# Designing a minibinder for a Bacillaceae MPN domain-containing protein

The target is an MPN domain-containing protein from Bacillaceae.

Target sequence: MKNDALNIPLSVYNEMVQHGLEELPYEACGILSGREKQVSTLWKLQNEKRARNSYFVSAQTVSAVLDEINGNGEKPIAIYHTHPTAKAAPSQIDIDCHPHSSIYMIIISYRQKIPVARCFFILEKSFRELLLKIE

Starting binder sequence: MESPEVRRLQALVDELERLREHYGNSEVAVWEYSAKYHPDEEADRKMAYYRRKYLEVSVEEAAARRRLAAARARQ

Here is the predicted structure of the unmutated complex.
């Protein structure tokens, strides 16, 4: 509750949105890294299931990216995934499978012509929205 | 030509297998994440949750596979 915004550079934001566009009609996912509440770097992940309503990335693939993030002197800040047709809100599976409250969840919906991105704090079985501040 | 029951049970088995893989993978992913960043009680709870879900889904999957086999034998 102490931080009400996650800051993302416009260039990184655009790259994240473009990744989701390129993967349609399938879900895309990735990791955003940086320091504190300031995003610096995007790490695209290959959705291994190639499904419209779910995504899967092996733990080994995630671990390799975490190693690269750490070697870059950064920390994971958020995980993003996309909803090709659903609104930008977490499903029960999204909440259940979210790894830790220290990482935010970003969902980008392509339901409307202009994509909608929303950022969430996930704790246990609940969530609340944060401001995604594009700079 | 498989019956509607067989198709439904096959779909259920497929979904349960997907969930089992997802929960198993999630437990390992949390373990790898926490080793680097947050070796804390929350990580322990998440891993325990995923292990429990993995086991629950595994039991459901086994039951669904037995039902599927029985349905196929009746065809």
């Amino acid at each position: 509750m102490k931080n009400d915004a996650l800051n993302i550079p416009l260039s990184v934001y655009n790259e994240m949105v473009q990744h989701g566009l390129e993967e349609l009609p399938y879900e895309a996912c990735g990791i955003l890294s940086g320091r504190e509440k300031q995003v610096s770097t995007l790490w695209k992940l290959q959705n291994e299931k190639r499904a419209r309503n779910s995504y899967f990335v092996s733990a080994q693939t995630v671990s390799a990216v975490l190693d690269e993030i750490n070697g870059n002197g950064e920390k994971p800040i958020a995980i993003y995934h996309t909803h090709p047709t659903a609104k930008a809100a977490p499903s029960q599976i999204d909440i259940d499978c979210h790894p830790h409250s220290s990482i935010y969840m970003i969902i980008i919906s392509y339901r409307q012509k202009i994509p909608v991105a929303r950022c969430f704090f996930i704790l246990e079985k609940s969530f609340r929205e944060l401001l995604l501040k594009i700079e | 030509m498989e019956s509607p029951e067989v198709r439904r049970l096959q779909a259920l088995v497929d979904e349960l297998e997907r969930l089992r893989e997802h929960y198993g993978n999630s437990e390992v992913a949390v373990w790898e994440y926490s080793a680097k960043y947050h070796p804390d009680e929350e990580a322990d709870r998440k891993m325990a949750y995923y292990r429990r879900k993995y086991l629950e889904v595994s039991v459901e999957e086994a039951a669904a596979r037995r039902r599927l086999a029985a349905a196929r034998a009746r065809q």

All structures and binding effects described here are predicted by computer, not measured.

## Design 1: Y37→N

Binder Y37, in the loop between the two helices, hydrogen-bonds to the backbone of target L66 and rests against K75 and P76. What happens with asparagine in its place?

Result: Predicted binding is much weaker, and no reliable complex emerges. Asparagine is probably too short to supply the ring's packing and reach. The starting binder remains the parent sequence, which changes only when a design improves on it.

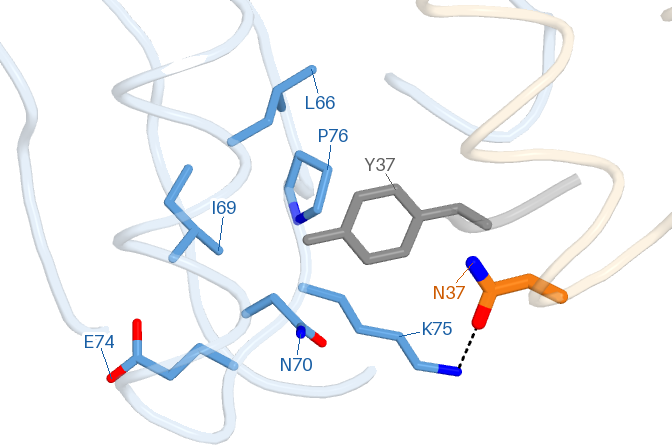
Y37→N near target L66, K75 and P76, with the old side chain gray, the new one orange and target residues blue. Throughout, dashed lines are the polar contacts of just the one model drawn; the description keeps to bonds found in a majority of the models.

## Design 2: D40→H

In the same binder loop, D40 hydrogen-bonds to target H100. How does histidine compare?

Result: The mutation is predicted to diminish binding sharply, leaving the binder's placement uncertain. A small, negatively charged hydrogen-bond acceptor may suit target H100 better than a bulkier ring does.

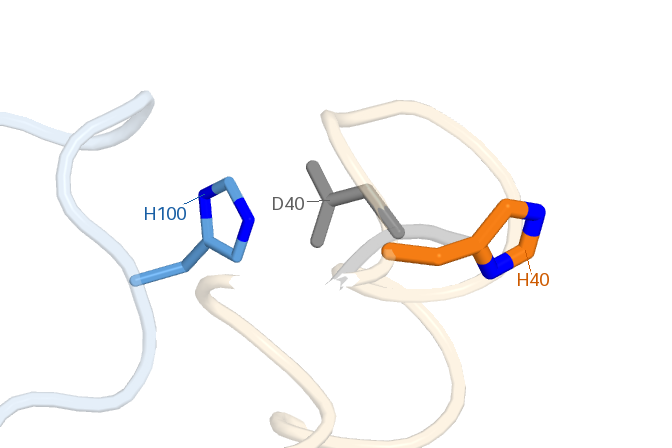
D40→H beside target H100, overlaid on the parent sequence's pose.

## Design 3: E42→D

Binder E42, in the second helix, lies against target H100 and S101 and hydrogen-bonds to both the backbone and side chain of S101. What does shortening it by one carbon do?

Result: Predicted binding is far weaker, with no trustworthy bound structure. The charge is unchanged, which suggests that glutamate's reach matters for meeting target S101.

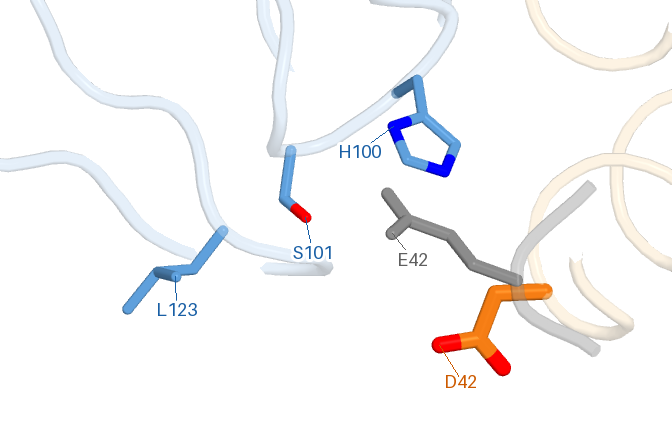
E42→D with target H100, S101 and L123.

## Design 4: Y23→F

Binder Y23, in the first helix, sits against target C97. What is the effect of removing its hydroxyl?

Result: Predicted binding is essentially unchanged, and the parent sequence stays. F23 still touches target C97, so the ring appears sufficient. Elsewhere, binder K46 gains a hydrogen bond to the backbone of target I95 and loses contact with P99.

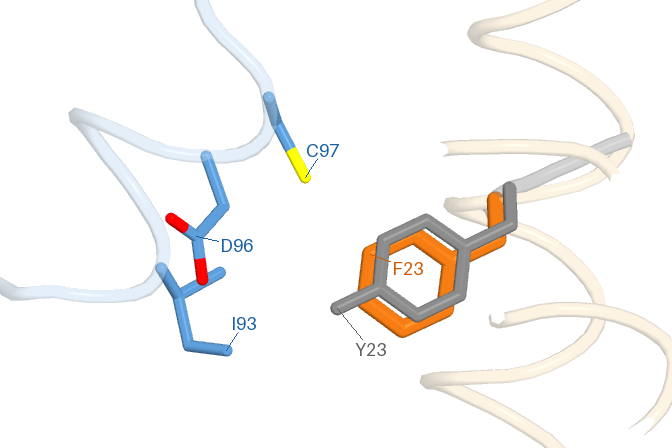
Y23→F with target I93, D96 and C97.

## Design 5: N25→K, V30→L, A43→R and R45→E

Binder N25 hydrogen-bonds to the backbone of target V57 and A59 and contacts F56, S58 and A59. Binder V30 meets target P99, binder A43 grazes target H100, and binder R45 forms a salt bridge with target E124. How do these four mutations fare together?

Result: The set is predicted to diminish binding greatly and yields no dependable complex. Reversing the charge facing target E124 could cause repulsion, and lysine cannot reproduce asparagine's hydrogen-bonding pattern, but no single mutation can be blamed.

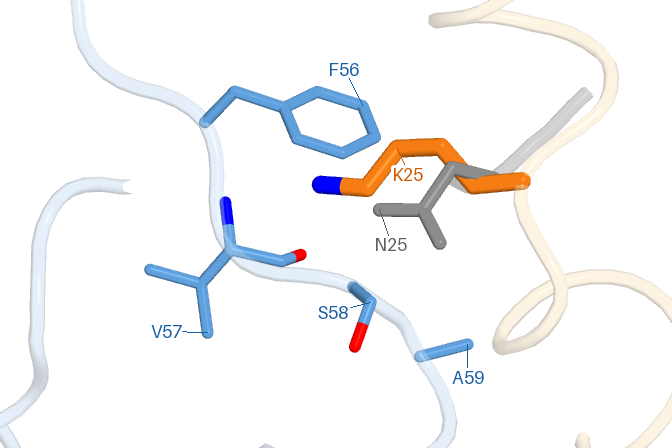
N25→K with target F56, V57, S58 and A59, overlaid on the parent sequence's pose.

## Design 6: E32→A

Binder E32, in the first helix, touches and hydrogen-bonds to target S63. What follows from trimming it to alanine?

Result: Predicted binding stays about level, so the mutation is not kept. A32 only brushes target S63 and L66, and binder Y33 loses contact with target I103. The glutamate's hydrogen bond seems to add little, perhaps because water serves equally well as a partner.

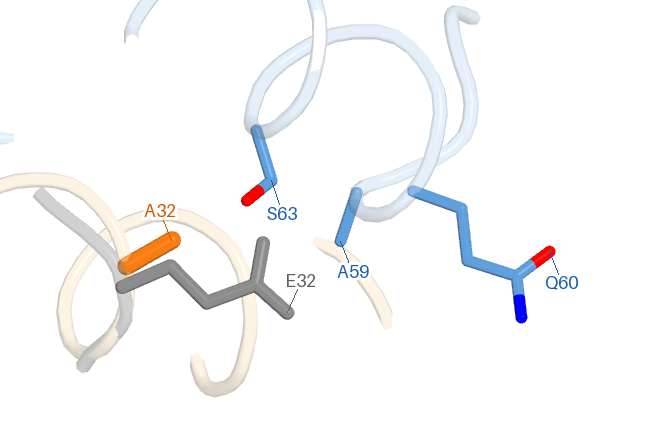
E32→A with target A59, Q60 and S63.

## Design 7: Y23→I, Y33→F, A43→D and Y49→I

Binder Y23 contacts target C97, while binder Y33 lies against target L66, P76, H100 and I103 and hydrogen-bonds to S102. Binder A43 skims target H100, and binder Y49 hydrogen-bonds to target D96. What does this combination do?

Result: Predicted binding is much weaker, and the binder finds no convincing position. Losing the hydroxyls that bond to target S102 and D96 may contribute, though the mutations' separate effects are unresolved.

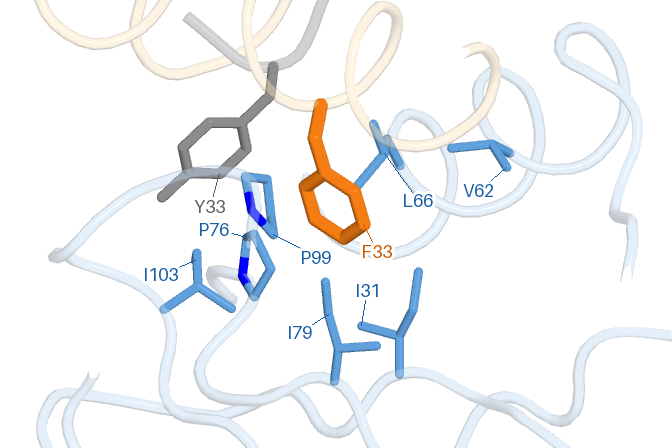
Y33→F with target L66, P76, I79, P99 and I103.

## Design 8: H38→L

Binder loop residue H38 rests on target H100 and S102 and hydrogen-bonds to the latter. How does leucine perform here?

Result: The mutation is predicted to diminish binding, and the bound arrangement is uncertain. Leucine's side chain cannot hydrogen-bond, which probably makes it a poorer partner for this polar target loop.

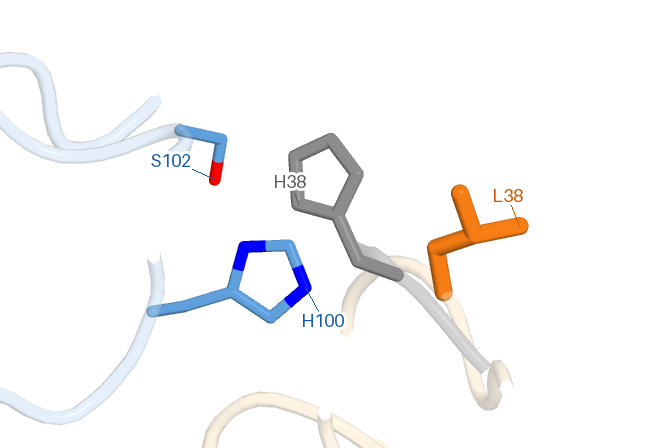
H38→L with target H100 and S102.

## Design 9: K46→V

From the second helix, binder K46 hydrogen-bonds to the backbone of target D96 and H98 and lies along P99. What changes with valine?

Result: Predicted binding is far weaker, without a credible complex. Lysine's long chain can deliver an amino group to backbone carbonyls, and valine's lack of both features is the likely cause.

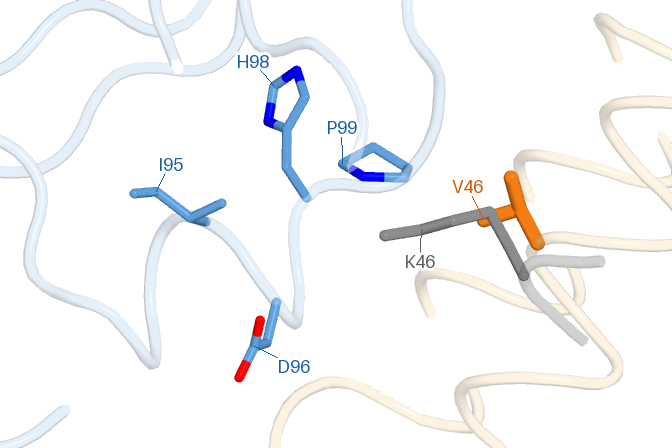
K46→V with target I95, D96, H98 and P99.

## Design 10: A29→V

Binder A29, in the first helix, touches target A59. What does a larger, branched side chain do here?

Result: The mutation is predicted to boost binding, and this design becomes the parent sequence. V29 keeps the contact with target A59 and also reaches V62, although binder Y33 loses touch with target I103. The extra methyl groups probably cover this hydrophobic patch more fully.

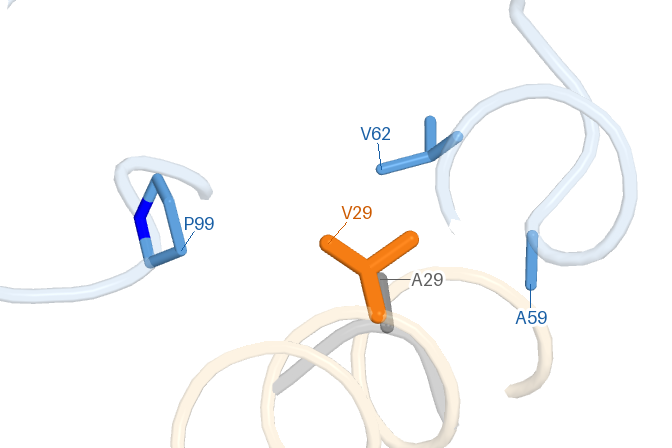
A29→V with target A59, V62 and P99.

## Design 11: Y37→H

Binder Y37 still bonds to the backbone of target L66 and leans on K75 and P76. How does a smaller aromatic ring compare?

Result: Predicted binding is weaker, so tyrosine stays. H37 retains only the contact with target P76, and binder H38 loses its hydrogen bond to target S102 amid other local changes. Like asparagine, histidine seems too short to span this site.

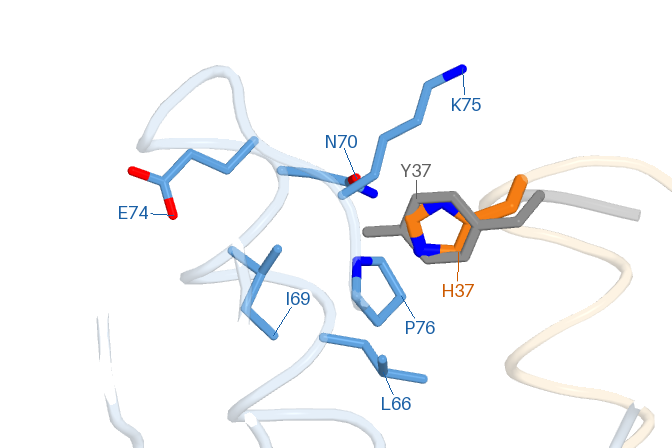
Y37→H with target L66, K75 and P76.

## Design 12: Y33→F

In the parent sequence, binder Y33 contacts target L66, P76 and H100 and hydrogen-bonds to S102. What does phenylalanine do as the sole mutation?

Result: It is predicted to diminish binding and is dropped. F33 nestles among target L66, P76, I79, P99 and I103, but the bond to S102 is gone. Binder H22 also parts from target C97, and binder K36 from target L66 and D67. In this setting, the added hydrophobic packing apparently does not repay those losses.

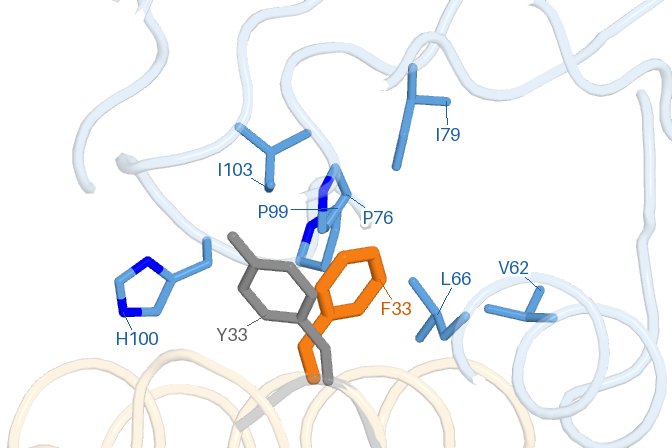
Y33→F with target L66, P76, I79, P99, H100 and I103.

## Design 13: E42→L

Binder E42 contacts target H100 and hydrogen-bonds to S101. What is the effect of a nonpolar replacement?

Result: Predicted binding is much weaker, and no well-defined complex forms. Together with the aspartate design, this suggests the position needs both glutamate's length and its hydrogen-bonding tip.

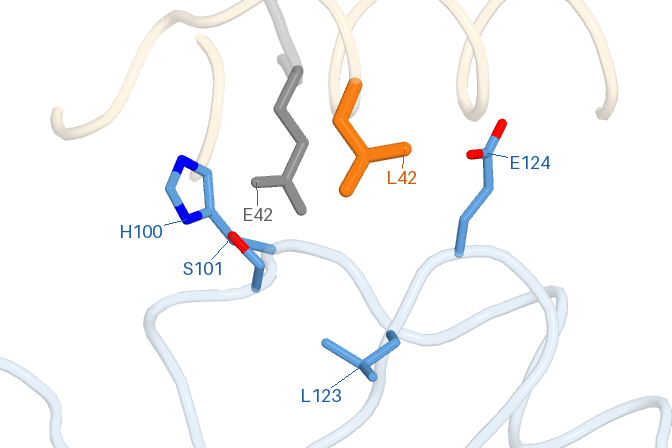
E42→L with target H100, S101, L123 and E124.

## Design 14: H22→N

Binder H22, in the first helix, rests against target C97. How does asparagine fare?

Result: Predicted binding hardly moves, and the parent sequence is retained. N22 makes only glancing contact with target F56 and C97, while binder Y33 regains target I103. The histidine ring appears dispensable.

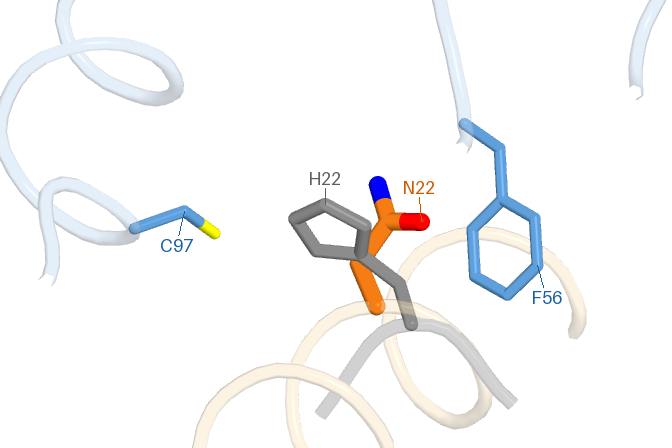
H22→N with target F56 and C97.

## Design 15: K46→W

Binder K46 now hydrogen-bonds to the backbone of target H98 and contacts P99 and H100. What happens with tryptophan?

Result: Predicted binding is weaker, so lysine remains. W46 lies against target E124 and K125 instead, and binder Y23 picks up target I93. As with valine, the loss of lysine's backbone bonding probably matters, and the new packing does not seem to replace it.

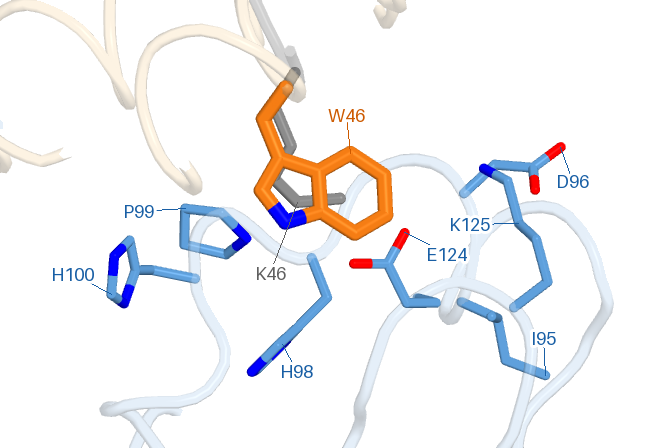
K46→W with target H98, P99, H100, E124 and K125.

## Design 16: H22→S, E32→Y, Y33→L and Y50→F

Binder H22 touches target C97, and binder E32 hydrogen-bonds to target S63. Binder Y33 contacts target L66, P76 and H100 and bonds to S102. Binder Y50 rests on target D96 and C97 and bonds to the D96 backbone. What is the combined effect of these mutations?

Result: Together they are predicted to boost binding, and all four enter the parent sequence. S22 still touches target C97. Y32 hydrogen-bonds to the backbone of target L66 and lies against L66 and D67. L33 meets target H100 and I103, and F50 meets target C97 and P99.

Elsewhere, binder E17 forms a salt bridge with target K49, binder E21 reaches target F56, and binder S26 bonds to the backbone of target C97. Binder N25 loses its packing on target S58 and A59, and binder V29 leaves A59. Y32 may compensate for what position 33 gives up around target L66, but the gain belongs to the whole set.

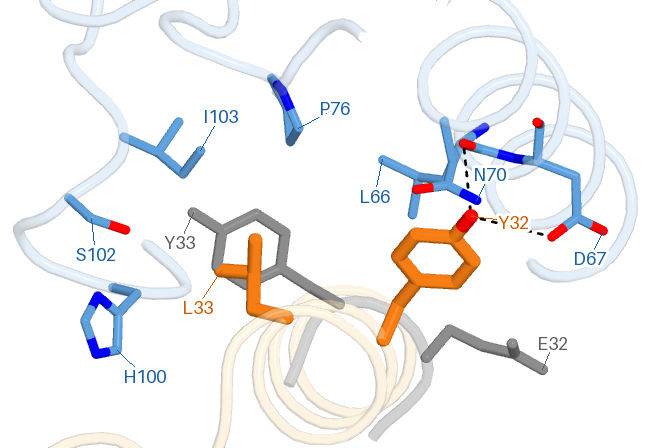
Y33→L and E32→Y with target L66, D67, H100, S102 and I103.

## Design 17: E21→H

Binder E21, in the first helix, forms a salt bridge with target K49 and touches F56. How does histidine compare?

Result: Predicted binding is stronger, making this the new parent sequence. H21 gives up the salt bridge but stays against target F56, and binder Q10 gains contact with target R52. A ring may suit phenylalanine better than a carboxylate does, though the contacts alone do not settle the reason.

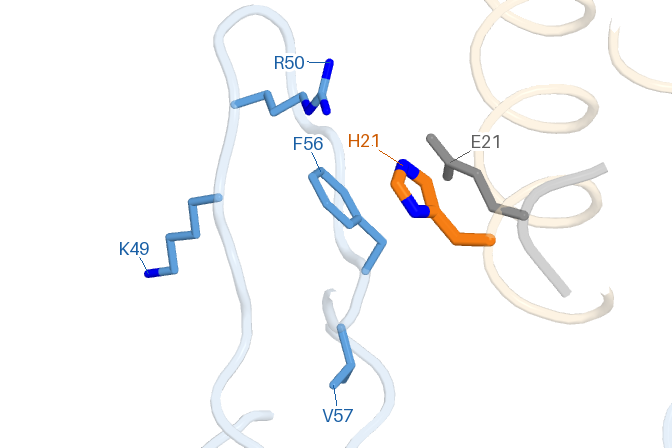
E21→H with target K49, R50, F56 and V57.

## Design 18: Y32→L

Binder Y32 lies against target L66 and hydrogen-bonds to its backbone. What does leucine do at this position?

Result: The mutation is predicted to diminish binding and is not kept. L32 contacts target V62 and S63, and the binder shifts. Some contacts appear, including binder L33 with target L66. However, binder Q10 leaves target R52, binder S22 leaves target C97, and binder N25 loses its bond to the target V57 backbone. Tyrosine's reach and hydroxyl probably help hold this version of the helix in place.

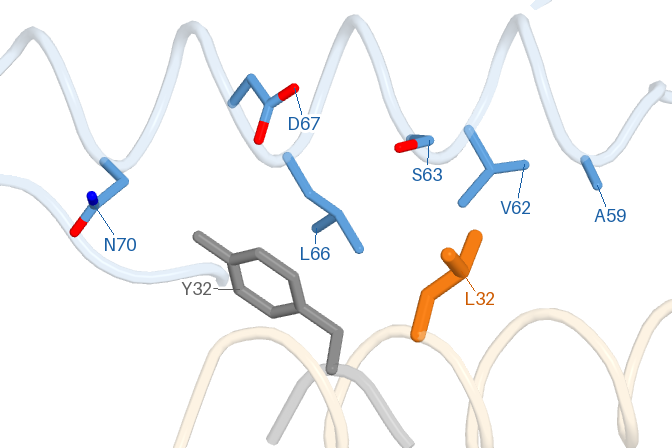
Y32→L with target V62, S63, L66 and D67.

## What this target wants from a binder

Design 17 is the best overall, carrying E21→H, H22→S, A29→V, E32→Y, Y33→L and Y50→F. Its interface is modelled with confidence, and its predicted binding is much stronger than the starting binder's.

Final binder sequence: MESPEVRRLQALVDELERLRHSYGNSEVVVWYLSAKYHPDEEADRKMAYFRRKYLEVSVEEAAARRRLAAARARQ

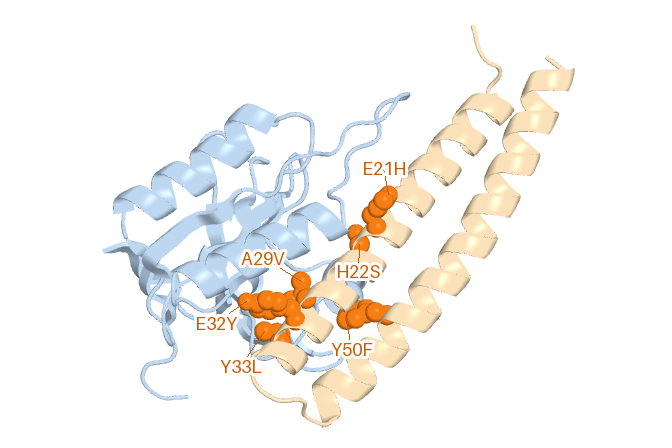
The final complex, with the target pale blue, the binder pale orange and side chains that differ from the start as orange spheres.

The predictions favor precise polar contacts along the target loop from H98 to S102. Binder D40 offers a small acceptor to target H100, binder E42 a long carboxylate to target S101, and binder K46 a flexible donor to the target H98 backbone. Binder Y37 and H38 also fare better than their tested replacements.

On the first helix, the predictions favor histidine at binder position 21 against target F56, valine over alanine at 29, and tyrosine over leucine at 32 against target L66. Binder V29, V30 and F50 end up supplying hydrophobic contact around target P99. Binder N25 bonds to the target backbone and binder R45 pairs with target E124, though neither is tested alone. Binder L33 and F50 are likewise supported only as part of a set, while positions 22 and 23 tolerate modest changes.

The predictions argue against shortening binder Y37 or E42, putting histidine at 40, or removing the hydroxyl of Y33 on its own. They also disfavor hydrophobic replacements at binder positions 38, 42 and 46, where the starting side chains form hydrogen bonds.